Minibinder design against a Ty1/copia-type reverse transcriptase domain

The target was the reverse transcriptase Ty1/copia-type domain-containing protein from Mesangiospermae.

Target sequence: MTIVCCLLAIAATKKWIIHQLDVNNAFLHGDLDEEVYMTPPPSYCTQGRPVFVDSENLYMADHSLFTLITHTSITIVLVYVDDILVAGNALPQIEFFKNHLFTHFKTKDLGSLKFFLGLEVARSSASIFLNQHKYALDILSDSGQLGARTASFPMEQHLKLSNENGPLLPDPSIYRRLVGHLIYLTITQSDIVYDVNILSQFLHAPCVPHMTAATRVLRYIKGSPSQGIFFSSSSTTQVTAYTDSDWVNCPTTYCSTTGYFIQLGTSPISWQTKKQTIVARSSAEAEYSAMAVTACELTWLKQLLTDLGISHPEPFHLYCDNQSALHIAHNPMFHERTKHIEIDCHIIRNKICSGLLKAIHTSSHEQIADIFTKALG

Starting minibinder sequence: MSEREFKLRSLQLMAQIILYELYAAMSKADGDEREYRYGMRMARRVKREWRRLIRDYERQLRQ

Predicted structure:
């Protein structure tokens, strides 16, 4: 989803065209033996060489991103199993792609992007808005929560869930299905990511208190089921990131929780709650581990932005509210006592030295990543 | 190979073919014969891979 959010954020800022093609079962009727008649696009100035992304940059996963970049144009193709998005700044190139694809496949041109992978998309001259309003209402309806009173926050501030919080659920499949739906909703509702992460830890043997907590998340969603992600056309391409940790967050394992939030200008493009795999011995160590995770995501985003034709020569801004972790990041003479923390420190210092990122202090009041590490009651 | 996997791979190969053909067409309009031939050569390479994929999938269906 980060790729989709990046594409939408850039398309809003650069005013790119985004068209959608639906590919139906007619794939098996495509005709390779038919001569493809190639109609050249309109001639344009011979100034500037076209830049073509090498096939070695093509991704081979459940989705694929392809780009053709010239001095004057960009054409981007995003392929998912059932859908194709074609985006760019040059309509003739987009039409070339669509027409040639239609020659080999009986595709349905859905026009402008309105619905993709179960996500609702609305576009104006000022923005693109991504939401899951119907999906949120379906969850509430299927769970019987449409008539329930709302909750102001997804989880109680002092609630500590564990494996042994009470009687086992008689039918754990109800809990598993509900949490599975909530995980998918976190694509557009980032304010429940922490809470759903906690609930997902009990999928094996859920107890009654776990189901009660999941129901409270539903009551929170009922208060604003149309919430989504806003991609402003007036945004910039400056990348900023917030990283945070909650030291010794897990009552069972004592592992800390990493949270990060990444924006392209004002547009959110990546966020996560993740339990750390190693027990940190201090809040500074927990924060530094979170910074390392965030730095890895920023490294990947640098390459993705380059593939999408966005140059970012300035360092990404990485905000942290832990002064001790920042001091360690900026002081090459500081030595950590354990290898795993020293490796994280080395990674962060190298990214700062190379100019990929710049570590900056932020106050706890301005720490956007807090919602990914703790319940904010 | 499932029908779903075949569809995805076919779309991936076709997207590559069309983008190489677009690159070739743009290179020809610029008068760059070398890059035109490169784009067409790469498109033909991907077409051979796609023909092989279709052939293998059709053989699977006859079982």
């Amino acid at each position: 989803m980060t790729i989709v959010c990046c594409l939408l954020a850039i398309a809003a800022t650069k005013k790119w065209i985004i068209h959608q093609l639906d590919v139906n079962n007619a794939f098996l009727h495509g005709d390779l033996d038919e001569e493809v008649y190639m109609t050249p696009p309109p001639s344009y100035c011979t100034q500037g060489r076209p830049v073509f992304v090498d096939s070695e940059n093509l991704y081979m996963a459940d989705h694929s991103l392809f780009t053709l970049i010239t001095h004057t144009s960009i054409t981007i193709v995003l392929v998912y199993v059932d859908d194709i998005l074609v985006a760019g700044n040059a309509l003739p190139q987009i039409e070339f792609f669509k027409n040639h694809l239609f020659t080999h496949f009986k595709t349905k041109d859905l026009g402008s992007l309105k619905f993709f992978l179960g996500l609702e998309v609305a576009r104006s001259s000022a923005s693109i808005f991504l939401n899951q309003h119907k999906y949120a209402l379906d969850i509430l309806s299927d769970s019987g929560q449409l008539g329930a009173r709302t909750a102001s926050f997804p989880m109680e501030q002092h609630l500590k869930l564990s494996n042994e919080n009470g009687p086992l659920l008689p039918d754990p499949s109800i809990y598993r299905r509900l949490v599975g739906h909530l995980i998918y909703l976190t694509i557009t509702q980032s304010d429940i990511v922490y809470d759903v992460n906690i609930l997902s830890q009990f999928l094996h043997a859920p107890c009654v208190p776990h189901m009660t907590a999941a129901t409270r998340v539903l009551r929170y969603i009922k208060g604003s089921p149309s919430q989504g992600i806003f991609f402003s056309s007036s945004s910039t391409t400056q990348v900023t990131a917030y990283t945070d940790s909650d030291w010794v967050n897990c009552p069972t394992t004592y592992c800390s929780t990493t949270g990060y939030f990444i924006q392209l200008g004002t547009s959110p493009i990546s966020w996560q709650t993740k339990k750390q795999t190693i027990v940190a011995r201090s809040s500074a160590e927990a924060e530094y581990s979170a910074m390392a995770v965030t730095a890895c995501e920023l490294t990947w985003l640098k390459q993705l932005l380059t593939d999408l034709g966005i140059s970012h020569p300035e360092p990404f801004h990485l905000y942290c509210d832990n002064q001790s972790a920042l001091h360690i990041a900026h002081n090459p003479m500081f030595h950590e006592r354990t290898k795993h923390i020293e490796i994280d420190c080395h990674i962060i210092r190298n990214k700062i030295c190379s100019g990929l990122l710049k570590a900056i202090h932020t106050s706890s009041h301005e720490q956007i990543a807090d919602i990914f590490t703790k319940a904010l009651g | 190979m499932s029908e779903r996997e075949f569809k995805l791979r076919s779309l991936q190969l076709m997207a590559q073919i069309i983008l190489y053909e677009l690159y070739a067409a743009m290179s020809k309009a610029d008068g760059d014969e070398r890059e035109y031939r490169y784009g067409m050569r790469m498109a033909r390479r991907v077409k051979r891979e796609w023909r092989r994929l279709i052939r293998d999938y059709e053989r699977q269906l006859r079982q």

All structures and binding effects described here were predicted by computation, not measured.

Candidate 1. With Arg4Tyr, the binder's predicted association with the target seemed to hold. Near the start of the binder's first helix, arginine had only grazed target Val81 and Asp82, whereas tyrosine rested against Val81. The closer contact brought no clear benefit, and the starting design was kept.

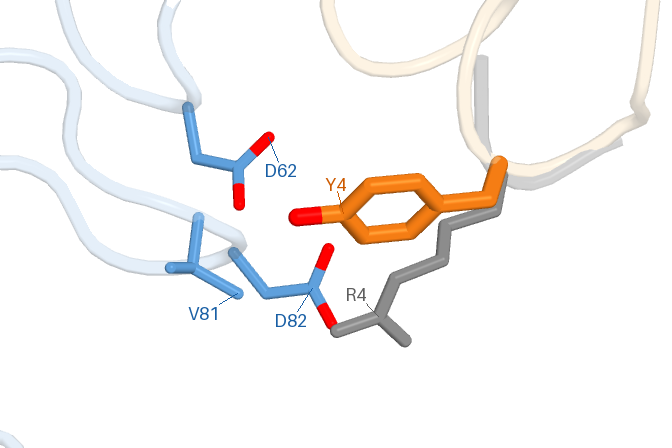
Arg4Tyr near target Asp62, Val81 and Asp82, with the old side chain gray, the new one orange and target residues blue. Throughout, dashed lines are the polar contacts of just the one model drawn; a bond that most other predictions lack is treated as absent in the text.

Candidate 2. The binder bearing Met26Ile outperformed the starting design in the prediction and became the best design so far. Late in the first helix, methionine had packed against target Tyr44, Thr70 and Gln93; isoleucine just brushed Cys45, Leu68, Thr70 and Gln93. A compact, less flexible side chain may have fitted more easily, though the lighter contacts did not themselves explain the gain.

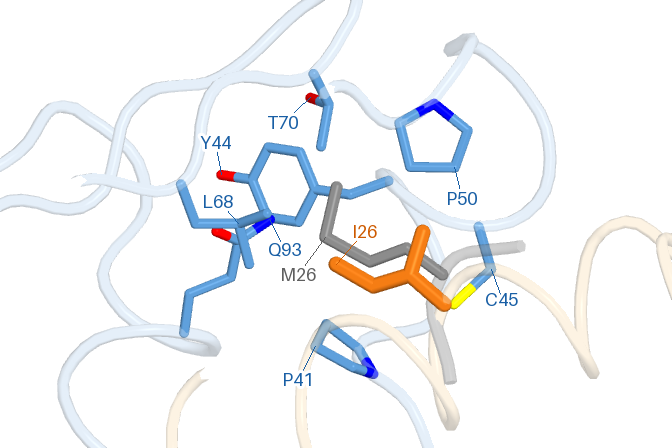
Met26Ile among target Tyr44, Cys45, Leu68, Thr70 and Gln93.

Candidate 3. Adding Ala25Glu was predicted to match the best design so far, and it was not adopted. This first-helix alanine had lain at the fringe of target Pro40 and Phe96. Glutamate leaned on Phe96 but formed no salt bridge, while binder Asp30 lost touch with target Cys45.

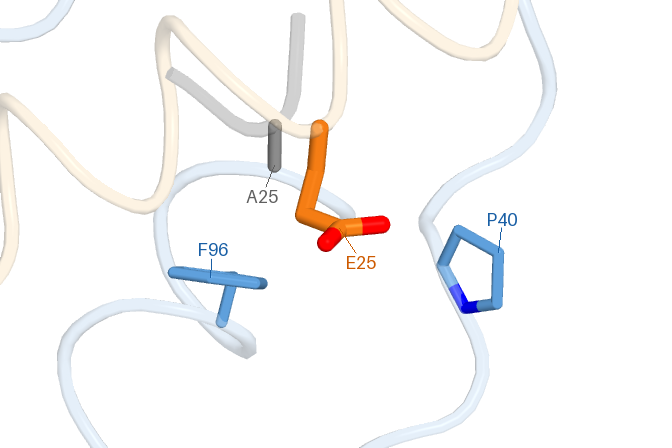
Ala25Glu beside target Pro40 and Phe96.

Candidate 4. According to the prediction, the Arg4His+Leu22Phe variant bound far worse than the best design so far. Histidine retained arginine's contact with target Val81, and phenylalanine met the same target residues as the first-helix leucine: Leu68, Gln93 and Phe96. However, the binder shifted, separating its Leu11, Met14 and Ala15 from target Phe105, His104 and Phe97, respectively. The ring may have been too bulky, but neither mutation was tested alone.

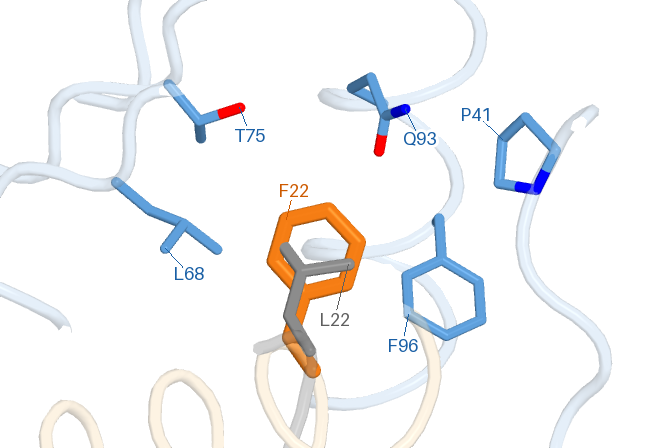
Leu22Phe near target Leu68, Gln93 and Phe96.

Candidate 5. Tyr20Trp was evaluated, and the predicted verdict was neutral. Tyrosine, in the first helix, had rested on target Phe52; the larger tryptophan also reached Arg49 and Pro50. Either aromatic ring appeared adequate for this patch, and tyrosine stayed.

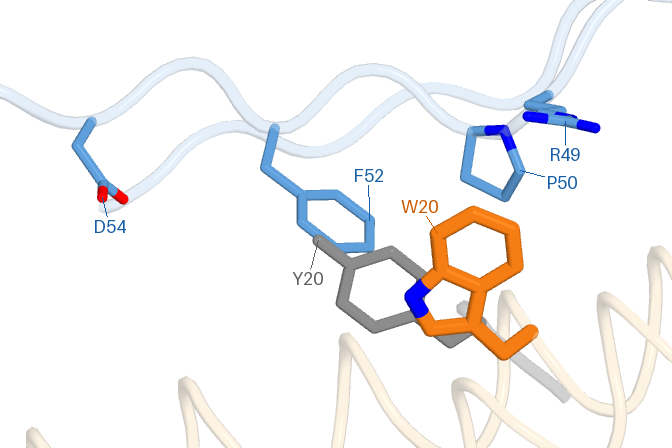
Tyr20Trp against target Arg49, Pro50 and Phe52.

Candidate 6. Trp50Leu raised the predicted affinity relative to the best design so far and was carried forward. In the binder's second helix, tryptophan had spanned target Leu28, Leu32 and Phe105, while leucine touched only Leu32. The smaller hydrophobic side chain may have let the helices settle better, although the contacts alone did not account for the improvement.

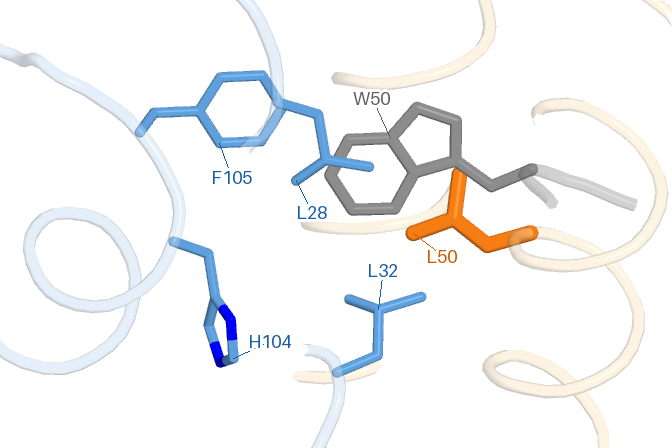
Trp50Leu near target Leu28, Leu32 and Phe105.

Candidate 7. With Ala15Ile+Leu22Gly, the modelled association seemed to deteriorate sharply. Midway along the first helix, isoleucine kept alanine's contacts with target Phe66 and Phe97 and added Val77. Glycine gave up leucine's packing against target Pro41, Leu68, Gln93 and Phe96, scarcely reaching Met38. An emptied pocket and a more flexible helix were plausible causes, though crowding by isoleucine could not be excluded.

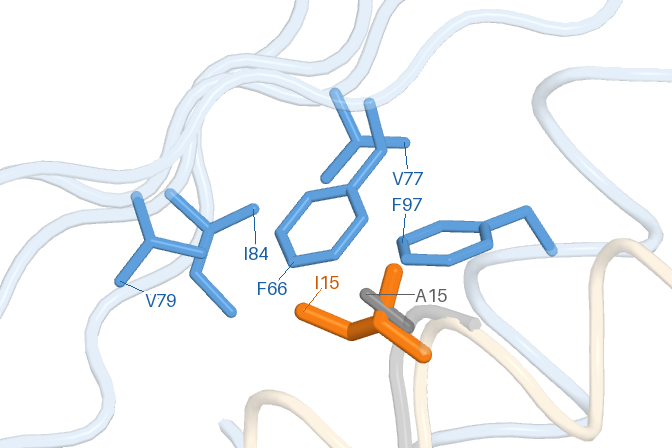
Ala15Ile among target Phe66, Val77 and Phe97.

Candidate 8. The binder bearing Arg34Ser was predicted to perform like the best design so far. Neither side chain at this second-helix position made lasting contact with the target, which probably explained the indifference. Arginine was retained.

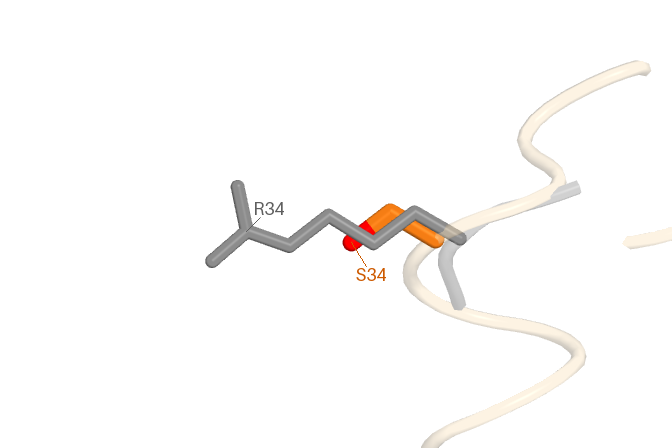
Arg34Ser, with no target residue close enough to be drawn.

Candidate 9. Adding Leu11Asn+Ile26Tyr left the best design so far as the better predicted binder. First-helix Leu11 had packed against target Val23 and Phe105; asparagine kept Val23 and hydrogen-bonded to the backbone of target Tyr80 and Val81. Tyrosine reached much further than isoleucine, meeting target Pro40, Pro50 and Phe96 and hydrogen-bonding to Gln93. The binder moved, and its Met14 left target Leu101 and His104. The new hydrogen bonds apparently did not repay the disturbed hydrophobic packing.

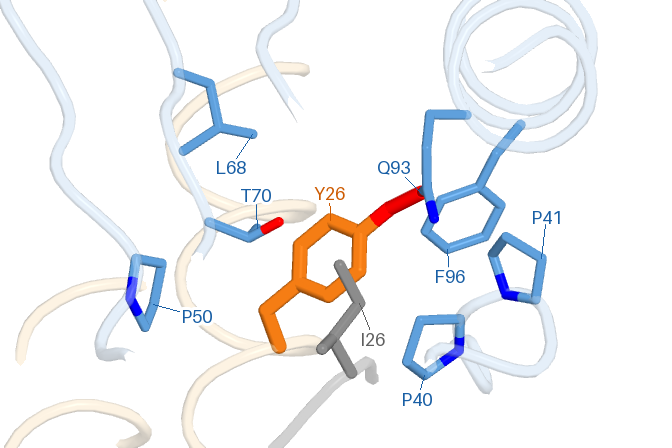
Ile26Tyr among target Pro40, Pro50, Gln93 and Phe96.

Candidate 10. According to the prediction, the Leu22Pro variant bound far worse than the best design so far. Proline kept target Phe96 but exchanged Pro41, Leu68 and Gln93 for Phe97 and His100 as the binder repositioned. Lacking a backbone amide hydrogen, it probably distorted the helix as well as underfilling leucine's pocket.

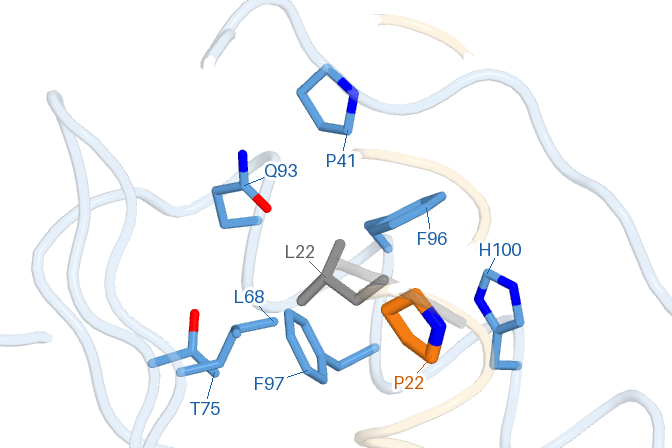
Leu22Pro near target Leu68, Gln93, Phe96, Phe97 and His100.

Candidate 11. Gln16Met+Leu22Trp was evaluated, and the predicted verdict was a loss. In the first helix, methionine added target Phe52 to glutamine's contact with Phe66. Tryptophan kept most of leucine's partners, trading target Pro41 for Thr75, but binder Ile18 and Leu19 came away from target Phe96 and Val77. The large ring may have displaced its neighbors, though its effect was not isolated.

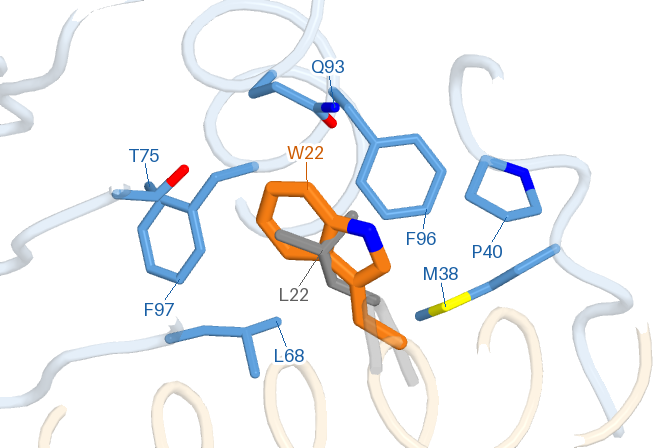
Leu22Trp near target Leu68, Thr75, Gln93 and Phe96.

Candidate 12. Ala25Pro+Lys47Ile lowered the predicted affinity relative to the best design so far. Alanine had contacted target Pro40 and Phe96 in this model, and proline kept only Pro40. In the second helix, lysine had lain loosely beside target Leu32, Glu34 and Glu35, whereas isoleucine merely skimmed Leu32. Helix strain or the loss of a positive charge near those glutamates could have been responsible.

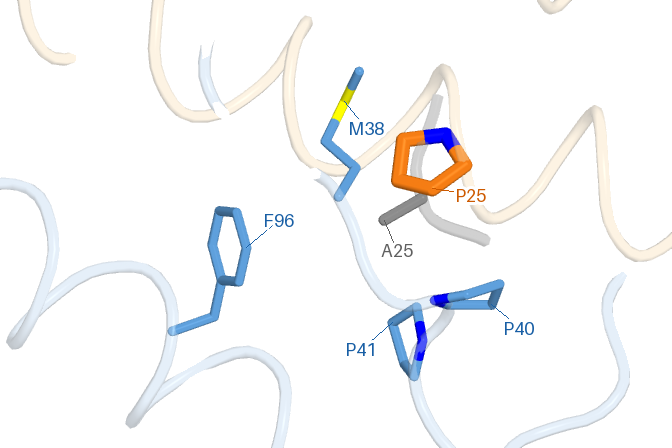
Ala25Pro beside target Pro40 and Phe96.

Candidate 13. With Ile26Tyr+Arg51Phe, the predicted association seemed to deteriorate greatly. Tyrosine replaced isoleucine's light contacts with packing against target Pro40, Pro41 and Ser43 and a hydrogen bond to Gln93, while binder Leu22 lost Gln93. In the second helix, phenylalanine still touched target Leu32 but could not make arginine's hydrogen bond to its backbone. Either change may have hurt, since Ile26Tyr had appeared only in pairs.

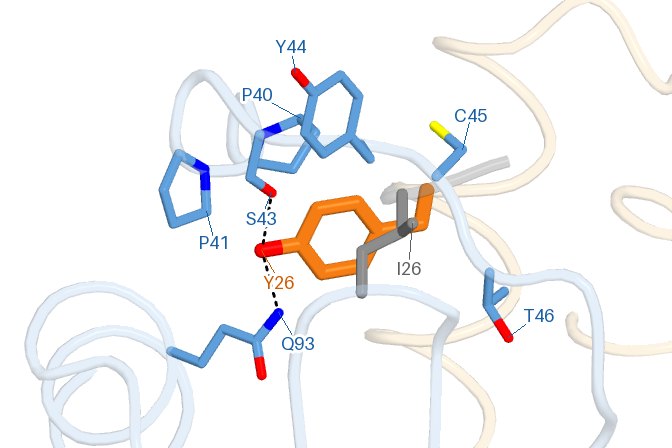
Ile26Tyr near target Pro40, Pro41, Ser43 and Gln93.

Candidate 14. The binder bearing Leu22Val fell far short of the best design so far in the prediction. Valine retained target Leu68, Gln93 and Phe96 and lost Pro41. So large a penalty for so modest a change suggested that the site needed leucine's reach and shape; valine also favors helices less.

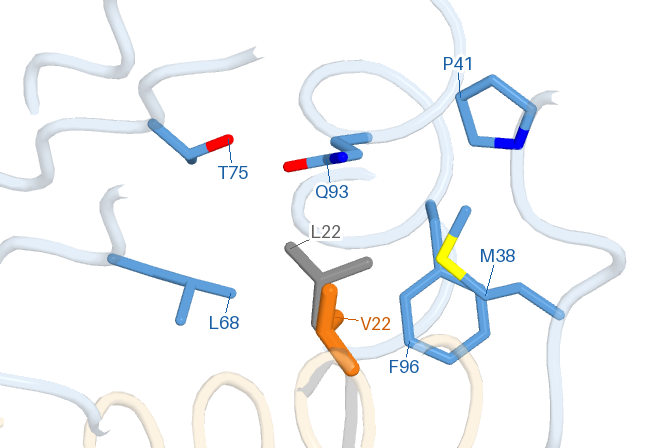
Leu22Val near target Pro41, Leu68, Gln93 and Phe96.

Candidate 15. Adding Ile18Arg left the best design so far as much the better predicted binder. This first-helix isoleucine had nestled against Phe96, Phe97, His100 and Leu101 on a target helix. The variant could not be placed reliably on the target, so its contacts were unknown. Burying a long, charged side chain in that largely hydrophobic patch was probably too costly.

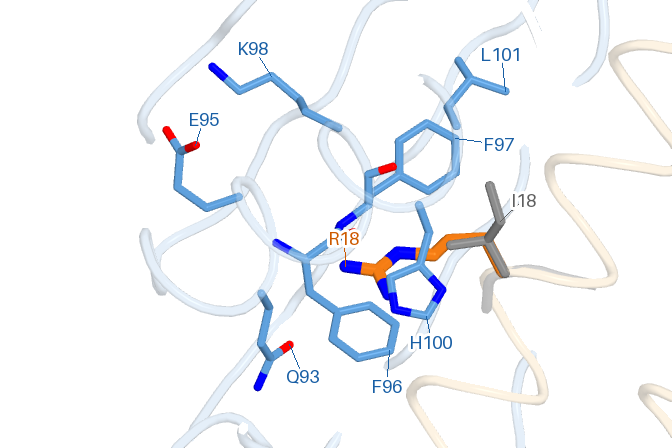
Ile18Arg laid onto the earlier design's pose, near target Phe96, Phe97, His100 and Leu101.

Candidate 16. According to the prediction, the Arg4Gly+Met14Pro variant bound worse than the best design so far. Glycine lost arginine's contact with target Val81. First-helix Met14 had covered target Leu101, His104 and Phe105, of which proline reached only Phe105. Both mutations removed packing and could have destabilized the helix, so their shares were unclear.

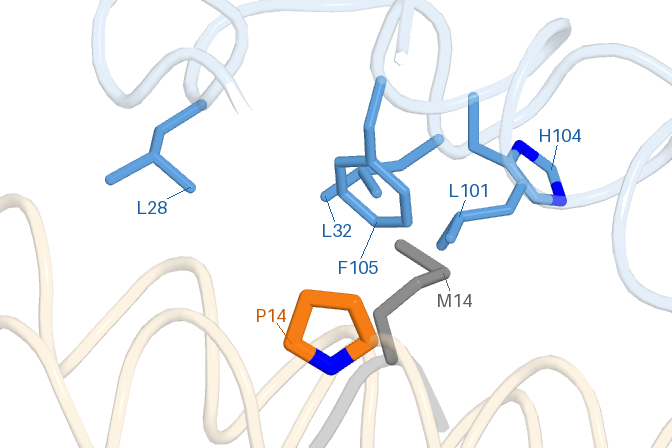
Met14Pro near target Leu101, His104 and Phe105.

Candidate 17. Glu3Arg+Arg4Tyr was evaluated, and the predicted verdict was a gain, so both were kept. At the start of the first helix, Glu3 had made no persistent contact, while its replacement grazed target Phe27. Tyr4 touched target Val81 more lightly than Arg4 had, but binder Leu8 and Lys47 gained packing against target Val81 and Leu32. Arg4Tyr alone had been neutral in the starting design, which hinted at a role for Glu3Arg without establishing it.

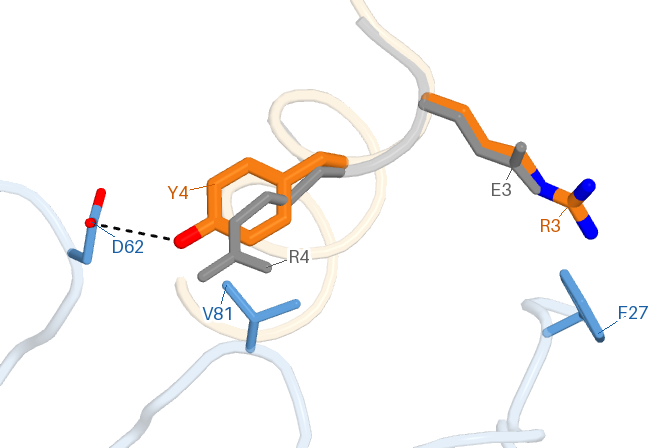
Glu3Arg+Arg4Tyr near target Phe27, Asp62 and Val81.

The best design overall carried Glu3Arg+Arg4Tyr+Met26Ile+Trp50Leu. It was predicted to bind far better than the starting design, with a confidently modelled interface.

Final sequence: MSRYEFKLRSLQLMAQIILYELYAAISKADGDEREYRYGMRMARRVKRELRRLIRDYERQLRQ

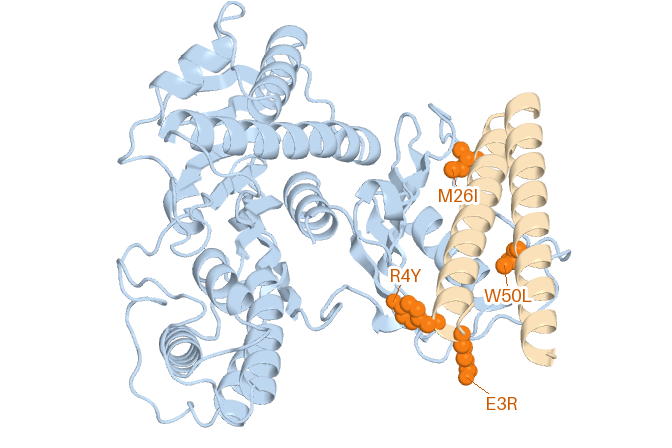
The final complex, with the target pale blue, the binder pale orange and side chains that differ from the start as orange spheres.

The predictions favored an intact first helix presenting a hydrophobic face. Binder Leu11 and Met14 shared target Phe105, Ala15 and Leu19 lay against Phe66 and Phe97, and Ile18 covered Phe96, Phe97, His100 and Leu101. Binder position 22 favored leucine against target Leu68, Gln93 and Phe96: every candidate that replaced it fared worse, including valine and proline alone. Position 20 accepted either tyrosine or tryptophan, while positions 26 and 50 preferred the more compact isoleucine and leucine to the original residues.

Polar contacts bordered this core in the final model, including salt bridges from binder Lys7, Glu35 and Arg51 to target Asp82, Arg49 and Asp33, respectively, though none was tested in isolation. The predictions favored avoiding charge at position 18, proline within the first helix and, less certainly, polar residues at 11 or bulky rings at 22 and 26. A snug fit appeared to matter more than additional contacts.